The target is a polyketide cyclase / dehydrase and lipid transport protein from Actinomycetes, or possibly one domain of it.

Target sequence: MPRRQTVDVSVPTAAGPDAVYALVTEGATWPVWAGVRAFTLERPGDVEREGVGAIRVFRVGPVASRVQVTECVPASRYSYRLLSGLPVRDYRGTGTFRPGRVRWQLSFTAAVPGTGWWLRRYMRRFVTRFAQGLASYAEQYAEHAEHTAEHGEPPAPAPIQPGP

Starting minibinder sequence: SFEEFLEAVFDLLFFLGFYIIVVLDIIRKSRRSGDPDRARRELEELRREFEEEFERKIRRVLELFEEQ

Backbone model:
Amino acid sequence: MPRRQTVDVSVPTAAGPDAVYALVTEGATWPVWAGVRAFTLERPGDVEREGVGAIRVFRVGPVASRVQVTECVPASRYSYRLLSGLPVRDYRGTGTFRPGRVRWQLSFTAAVPGTGWWLRRYMRRFVTRFAQGLASYAEQYAEHAEHTAEHGEPPAPAPIQPGP
Amino acid sequence: SFEEFLEAVFDLLFFLGFYIIVVLDIIRKSRRSGDPDRARRELEELRREFEEEFERKIRRVLELFEEQ
């Protein structure tokens, strides 16, 4: 019986939950902060372009992960399930956003027997950096938007920052 | 710093372990379906992506090693 693996990380952020949510739901920004190399939108969402029903594809290291958005609660929660691209089954993820905090939870079972404990450690390491990158980039993005609004300028696109 | 060096080494090790698991999954799926041509194509595609990511990770380790 394959054991279900879980990862649950939280990181602090000065950014408001609306800024965090906006970055999560804009897949084109993920290469800047999420540790992925590329984003494509395979299928638009049922109502919003990257909302519920959308199939979002991210190049992560040597694989392409296809995920389908299952829940969007603006400024609060974002959920998805994995369709393909990782050696797991029943992979589900949820981002939860509150003032001062980003939380990211995921669960899955390993597709290859005996690999679950390794995959959990791998995913915990990845998700921790993912959440830290989101929190940090959202702070930069929010500061940029506040500056633009105070000076009456149109909002600029979020700056692209190359990884280390 | 030595801490940054260790982080880079762990990144490399986690990457290698993940790669091995992906290869095993592809082979297992191929044996169950009886479609070795699909496995060959998937492994060939994976090889190119692996080489790019491996190059980046080993370069980072070497850079930090030289700073020690």
């Amino acid at each position: 019986m394959p054991r279900r693996q879980t990862v649950d990380v939280s990181v602090p952020t000065a950014a408001g939950p609306d800024a965090v949510y906006a970055l999560v739901t804009e897949g084109a920004t993920w290469p800047v902060w999420a540790g992925v190399r590329a984003f494509t939108l395979e299928r638009p969402g049922d109502v919003e372009r990257e909302g519920v029903g959308a199939i979002r594809v991210f190049r992560v290291g040597p694989v392409a992960s296809r995920v389908q958005v299952t829940e969007c609660v603006p400024a609060s929660r974002y959920s998805y399930r994995l369709l393909s691209g990782l050696p797991v089954r029943d992979y589900r993820g949820t981002g939860t956003f509150r003032p001062g905090r980003v939380r990211w939870q995921l669960s899955f079972t390993a597709a290859v027997p005996g690999t679950g404990w390794w995959l959990r450690r791998y995913m915990r390491r990845f998700v921790t950096r993912f959440a830290q990158g989101l929190a940090s980039y959202a702070e930069q993005y929010a500061e940029h938007a506040e500056h633009t609004a105070e000076h009456g300028e149109p909002p600029a696109p979020a700056p692209i920052q190359p990884g280390p | 710093s030595f801490e940054e060096f260790l982080e880079a080494v762990f990144d490399l090790l986690f990457f290698l372990g993940f790669y091995i698991i992906v290869v095993l999954d592809i082979i297992r799926k191929s044996r169950r379906s009886g479609d070795p041509d699909r496995a060959r194509r998937e492994l060939e595609e994976l090889r190119r992506e692996f080489e790019e990511e491996f190059e980046r990770k080993i370069r980072r380790v070497l850079e930090l090693f030289e700073e020690q």

Nothing here is measured experimentally; all structures and binding effects are computational predictions.

In the starting design, the first reference for comparison, binder Ile21 nestles against the target's Pro87, Thr115, Trp118 and Leu119. Is predicted binding lower or higher with leucine in place of Ile21?

Result: Neither; it is essentially the same, so the reference stays. Leucine reaches the same residues, suggesting that this largely nonpolar patch accepts either branching pattern.

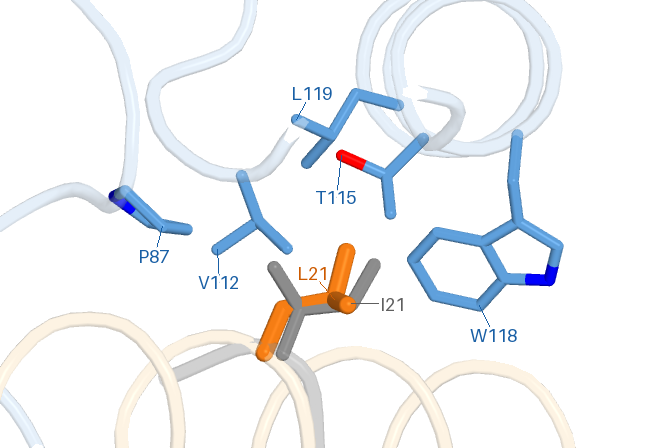
Leucine (orange) in place of Ile21 (gray), with target Pro87, Val112, Thr115, Trp118 and Leu119 in blue. Dashes in these pictures mark polar contacts in a single prediction; only those that persist from model to model count as bonds in the text.

Binder Glu7 forms salt bridges with target Arg125 and Arg129 and a backbone hydrogen bond to Arg125. Binder Arg28 rests on target Val112 and Pro113, near the like-charged Arg89. Can I order methionine in place of Glu7 and histidine in place of Arg28 without worrying about losing binding?

Result: No, predicted binding drops sharply. Met7 only grazes the arginines, and His28 only grazes target Ala111. Contacts fade at both ends of the first helix, so either substitution could be responsible.

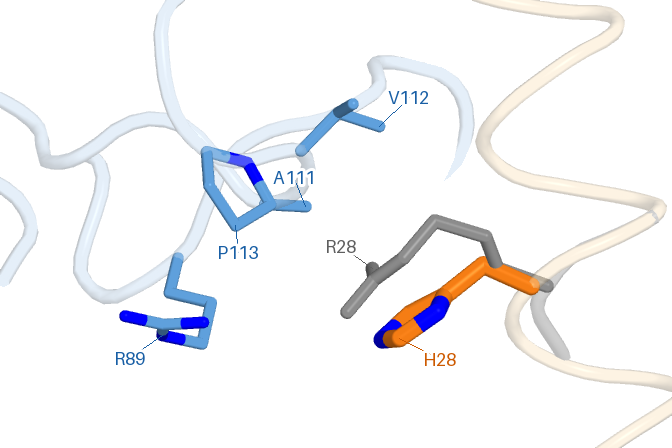
Histidine in place of Arg28, with target Arg89, Ala111, Val112 and Pro113.

Binder Phe18 lies against target Val63, Leu86, Pro87 and Tyr122, and binder Val22 shares Val63 and Pro87. I need a binder at least as good as the reference. Does the mutant with leucine in place of Phe18 and alanine in place of Val22 clear that bar?

Result: No, it is predicted to fall short. Leu18 trades target Val63 for Pro62, and Ala22 hardly reaches Pro87. Shrinking both side chains probably leaves this hydrophobic surface less well covered.

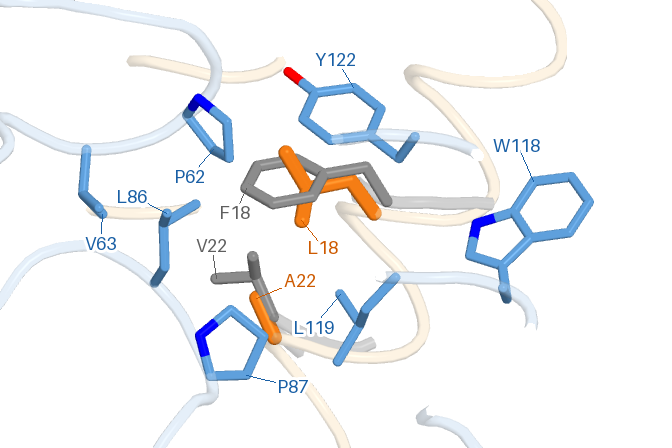
Leucine in place of Phe18 and alanine in place of Val22, with target Pro62, Val63, Leu86, Pro87 and Tyr122.

Phe50, on the binder's second helix, just brushes target Pro62. Is predicted binding lower or higher with lysine in place of Phe50?

Result: Much lower. Lys50 settles against Pro62, but binder Phe15 loses that proline and binder Val22 loses target Val63. A charge replacing an aromatic ring may disturb how the binder's helices fit together.

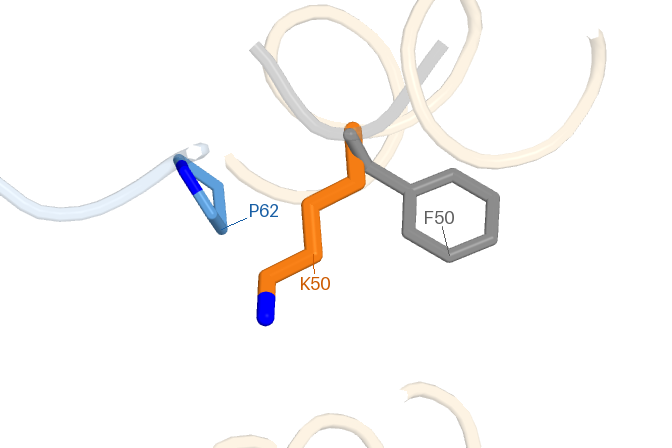
Lysine in place of Phe50, with target Pro62.

Binder Leu16 has no lasting target contact, while Phe18 covers target Val63, Leu86, Pro87 and Tyr122. Can I order isoleucine in place of both Leu16 and Phe18 without losing binding?

Result: Yes, binding is predicted to hold steady, and the reference stays. Ile18 touches only target Pro62 and Tyr122, and binder Leu24 leaves target Val112. The contacts do not explain why these losses are tolerated.

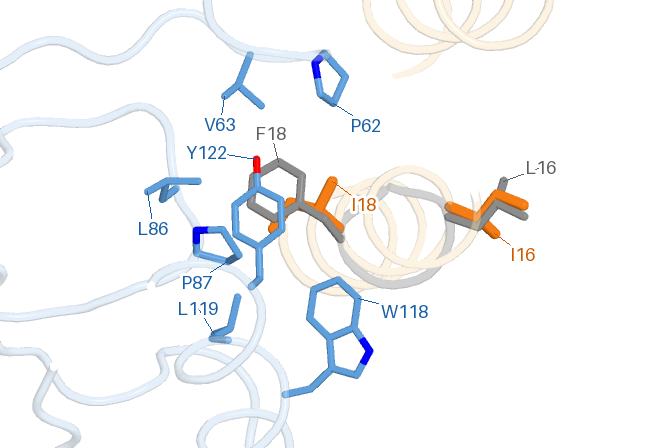
Isoleucine in place of Leu16 and Phe18, with target Pro62, Val63, Leu86, Pro87 and Tyr122.

Leu46, on the binder's second helix, leans on target Pro62. Is the mutant with glutamate in place of Leu46 at least as good as the reference?

Result: Yes, it is predicted to match the reference, without replacing it. Glu46 only skims target Pro62 and Val63, and binder Val22 loses Val63. Binder Phe50 and Glu53 now meet the proline, which may compensate.

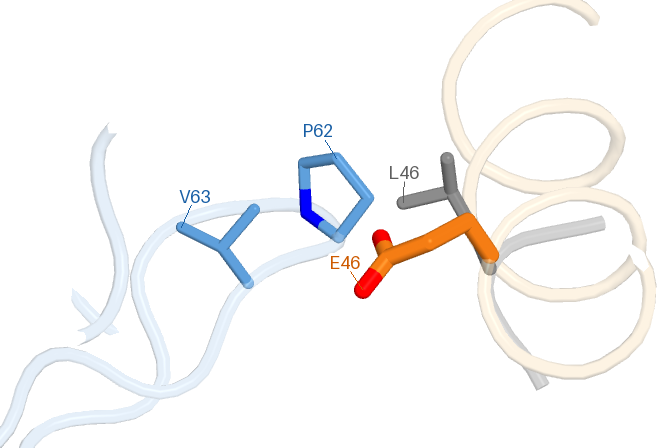
Glutamate in place of Leu46, with target Pro62 and Val63.

Binder Val22 touches target Val63 and Pro87, while binder Glu49 touches target Pro62 and forms a salt bridge with Arg37. Is predicted binding lower or higher with leucine in place of Val22 and tyrosine in place of Glu49?

Result: Neither, and the pair is not kept. Leu22 retains valine's partners, and Tyr49 lies over target Gly61 and Pro62. The ring's packing may offset the lost salt bridge and a loosening of contacts elsewhere.

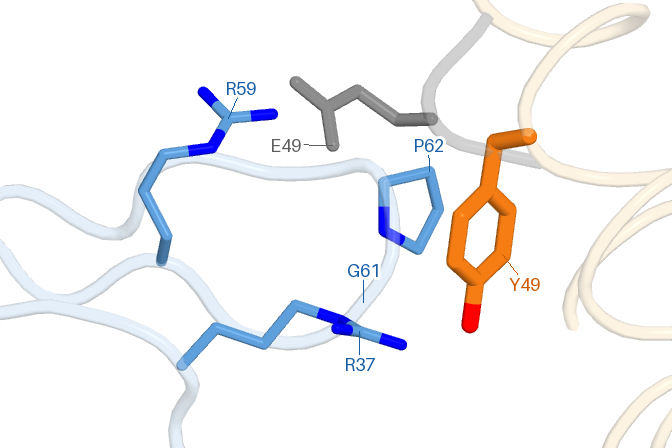
Tyrosine in place of Glu49, with target Arg37, Arg59, Gly61 and Pro62.

Asp25, on the binder's first helix, sits against target Pro87 and Val112. Can I order tyrosine in place of Asp25 without worrying about losing binding?

Result: Yes, binding is predicted to improve, and this mutant becomes the reference. Tyr25 keeps those partners and adds target Ala111. An aromatic ring probably suits this nonpolar loop surface better than a carboxylate, which is costly to shield from water.

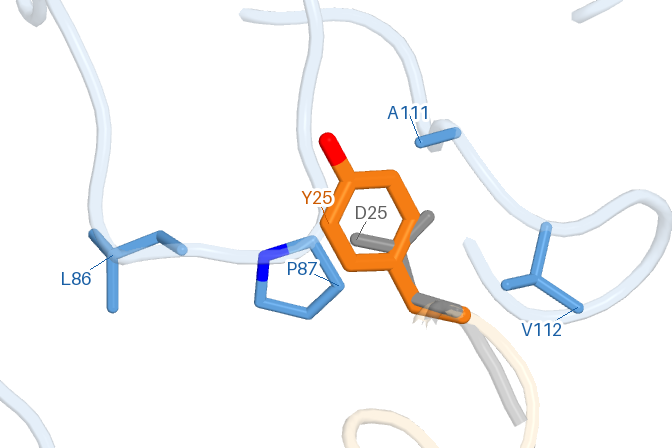
Tyrosine in place of Asp25, with target Leu86, Pro87, Ala111 and Val112.

Binder Val22 still contacts target Val63 and Pro87. Does the mutant with threonine in place of Val22 measure up to the new reference?

Result: No, its predicted binding is weaker. Thr22 scarcely touches Pro87, and binder Leu46 loses target Pro62. Threonine resembles valine in shape, so its hydroxyl may be unwelcome here, at least in this version of the binder.

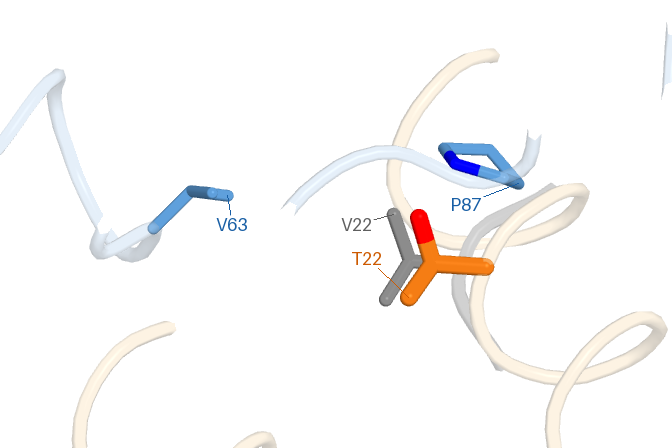
Threonine in place of Val22, with target Val63 and Pro87.

Binder Ile21 fits among target Pro87, Thr115, Trp118 and Leu119. Is predicted binding lower or higher with methionine in place of Ile21?

Result: Much lower. Met21 loses Pro87 while keeping the rest, and binder Leu24 slips off target Val112. Since leucine is tolerated, the site seems to prefer a compact, branched side chain to a long, flexible one.

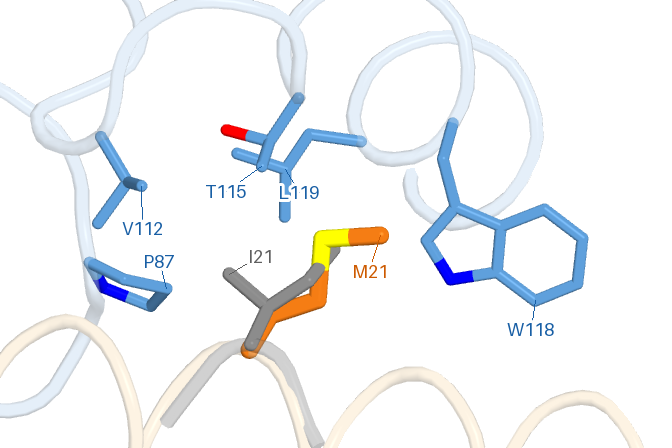
Methionine in place of Ile21, with target Pro87, Val112, Thr115, Trp118 and Leu119.

In this reference, binder Phe18 is surrounded by target Val63, Leu86, Pro87, Leu119 and Tyr122. Can I order histidine in place of Phe18 without losing binding?

Result: No, predicted binding falls steeply. The mutant cannot be placed reliably on the target, so its contacts are unknown. A polar ring probably fits poorly among such hydrophobic neighbours.

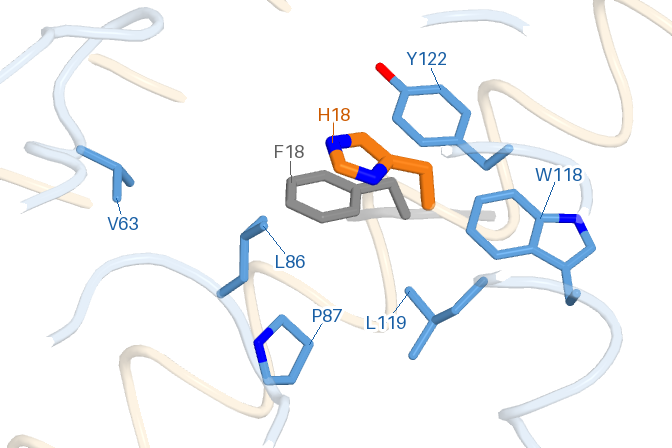
Histidine in place of Phe18, with target Val63, Leu86, Pro87, Trp118, Leu119 and Tyr122.

Binder Phe10 lightly brushes target Arg125, and binder Phe15 rests on target Pro62. I need to at least equal the reference. Does the mutant with glutamate in place of Phe10 and leucine in place of Phe15 clear that bar?

Result: Yes, it is predicted to surpass it, and both substitutions join Tyr25 in the reference. Glu10 lies along Arg125 and forms a salt bridge with it, Leu15 keeps Pro62, and binder Phe18 gains target Trp118. The added charge pairing is a plausible reason, though neither substitution is tested alone.

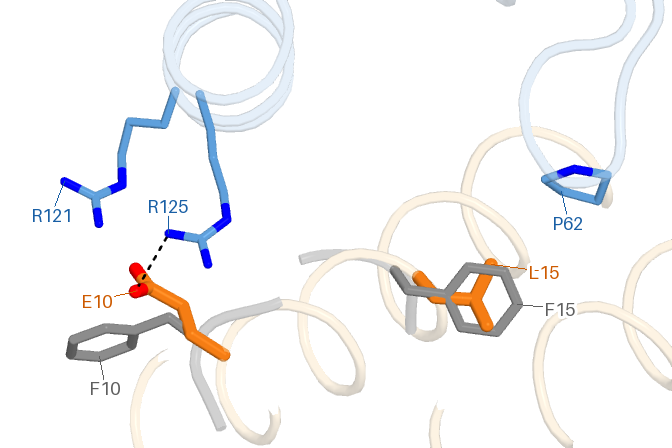
Glutamate in place of Phe10 and leucine in place of Phe15, with target Pro62, Arg121 and Arg125.

Binder Asp11 forms salt bridges with target Arg125 and Arg129, and binder Leu46 contacts target Pro62. Is predicted binding lower or higher with phenylalanine in place of Asp11 and isoleucine in place of Leu46?

Result: Much lower. Phe11 touches Arg125 but cannot pair with its charge, Ile46 has no stable contact, and binder Glu7 loses its hydrogen bond to that arginine. The missing salt bridges are a likely cause, but Ile46 may contribute.

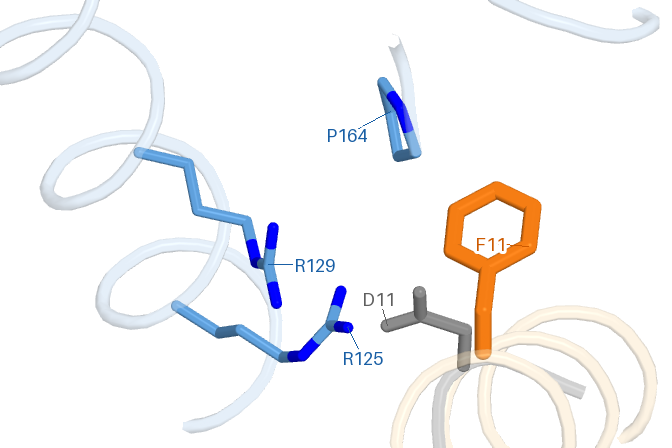
Phenylalanine in place of Asp11, with target Arg125, Arg129 and Pro164.

Binder Val22 now touches only target Pro87, while binder Glu49 lies against target Arg59 and Pro62, forming a salt bridge with the arginine. Can I order threonine in place of Val22 and alanine in place of Glu49 without losing binding?

Result: Yes, binding is expected to hold steady, leaving the reference unchanged. Thr22 grazes Pro87, and Ala49 keeps only Pro62. The contacts do not settle why threonine is tolerated this time; both the reference and position 49 differ.

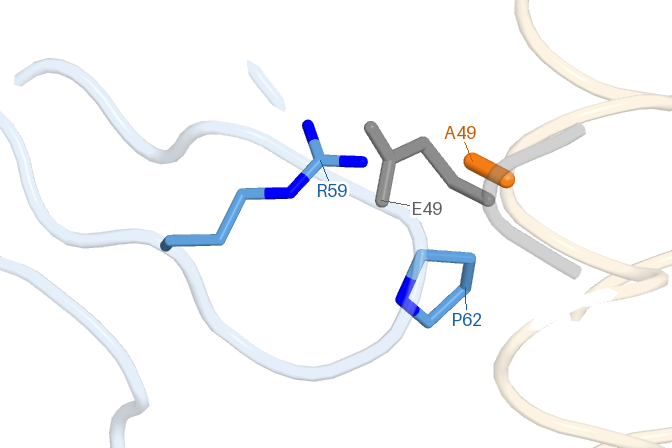
Alanine in place of Glu49, with target Arg59 and Pro62.

Binder Glu7 makes a backbone hydrogen bond to target Arg125, and binder Glu67 has no regular target partner. Is the mutant with aspartate in place of Glu7 and alanine in place of Glu67 at least as good as the reference?

Result: Yes, it is a predicted match and is not carried forward. Asp7 keeps the hydrogen bond and adds salt bridges to target Arg125 and Arg129. These may add little because binder Glu10 and Asp11 already engage that patch.

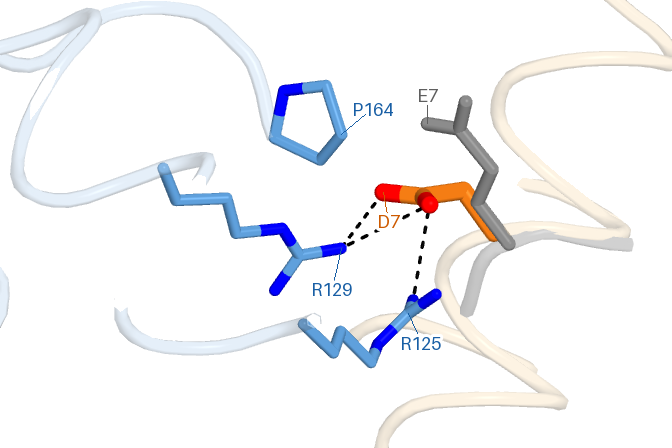
Aspartate in place of Glu7, with target Arg125, Arg129 and Pro164.

Binder Glu49 pairs with target Arg59 and touches Pro62. Is predicted binding lower or higher with alanine in place of Glu49 as the only substitution?

Result: Neither; it is about the same, and the reference stands. Ala49 retains Pro62 but gives up Arg59. The salt bridge seems dispensable, perhaps because water competes for both charges.

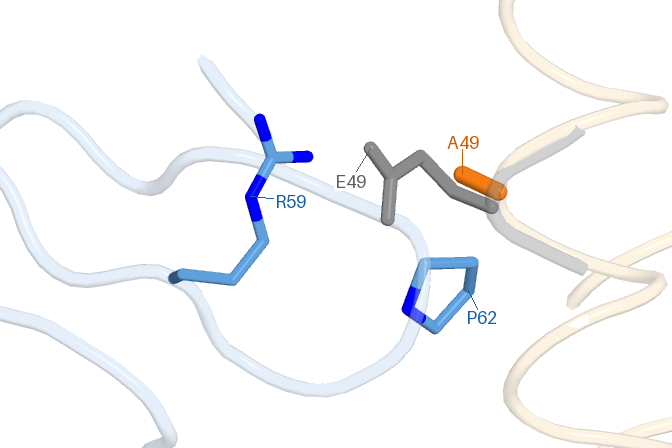
Alanine in place of Glu49, with target Arg59 and Pro62.

Binder Glu7 holds target Arg125 through a backbone hydrogen bond. Can I order arginine in place of Glu7 without worrying about losing binding?

Result: Yes, predicted binding stays level, and the reference is retained. Arg7 preserves the hydrogen bond and lies against target Arg129, despite the positive charge there and on Arg125. A backbone bond needs no particular side chain, which may explain the tolerance in this reference.

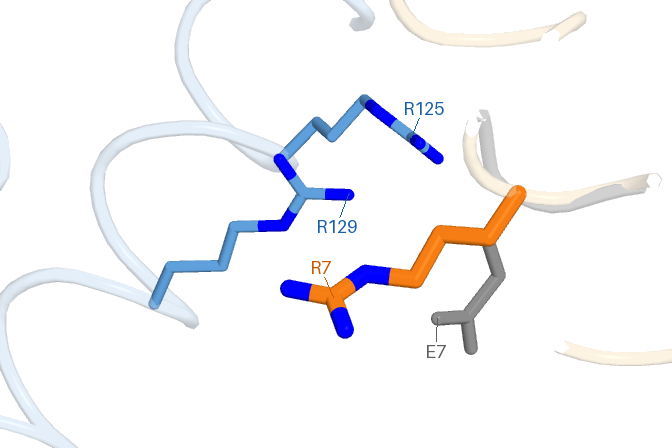
Arginine in place of Glu7, with target Arg125 and Arg129.

The best design overall carries glutamate in place of Phe10, leucine in place of Phe15 and tyrosine in place of Asp25. It is predicted to bind far better than the starting design.

Final sequence: SFEEFLEAVEDLLFLLGFYIIVVLYIIRKSRRSGDPDRARRELEELRREFEEEFERKIRRVLELFEEQ

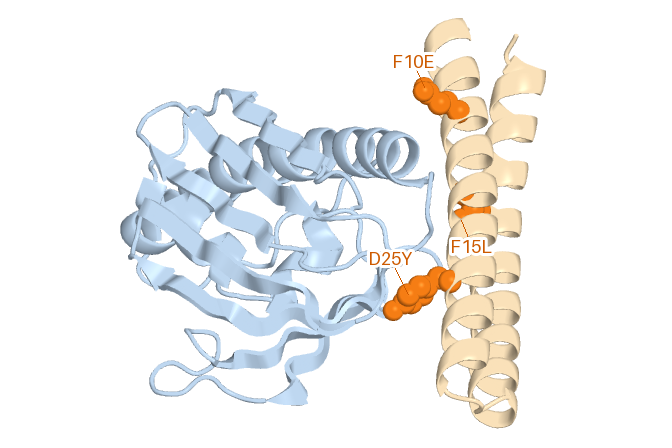
The final complex, with the target pale blue, the binder pale orange and the substituted side chains as orange spheres.

Against this target, the predictions favor a helix with a hydrophobic face and an acidic patch. Binder Phe14, never varied, lies against target Trp118, Arg121, Tyr122 and Arg125. Binder position 18 favors a nonpolar side chain such as phenylalanine, and position 21 a branched one, isoleucine or leucine. Valine is a dependable choice at 22, where threonine gives mixed results. At 25, tyrosine outperforms aspartate beside target Pro87 and Ala111.

The favored acidic patch has Glu10 and Asp11 facing the target's Arg125 and Arg129 region, though the evidence for each comes from paired substitutions. Glu10 arrives together with Leu15, which covers target Pro62. In the best design, the charges at binder positions 7 and 49 appear to matter little.

The predictions argue most directly against histidine at binder position 18, methionine at 21 and lysine at 50, where the original phenylalanine scarcely meets the target. They also disfavor the pairs Met7 with His28, Leu18 with Ala22, and Phe11 with Ile46.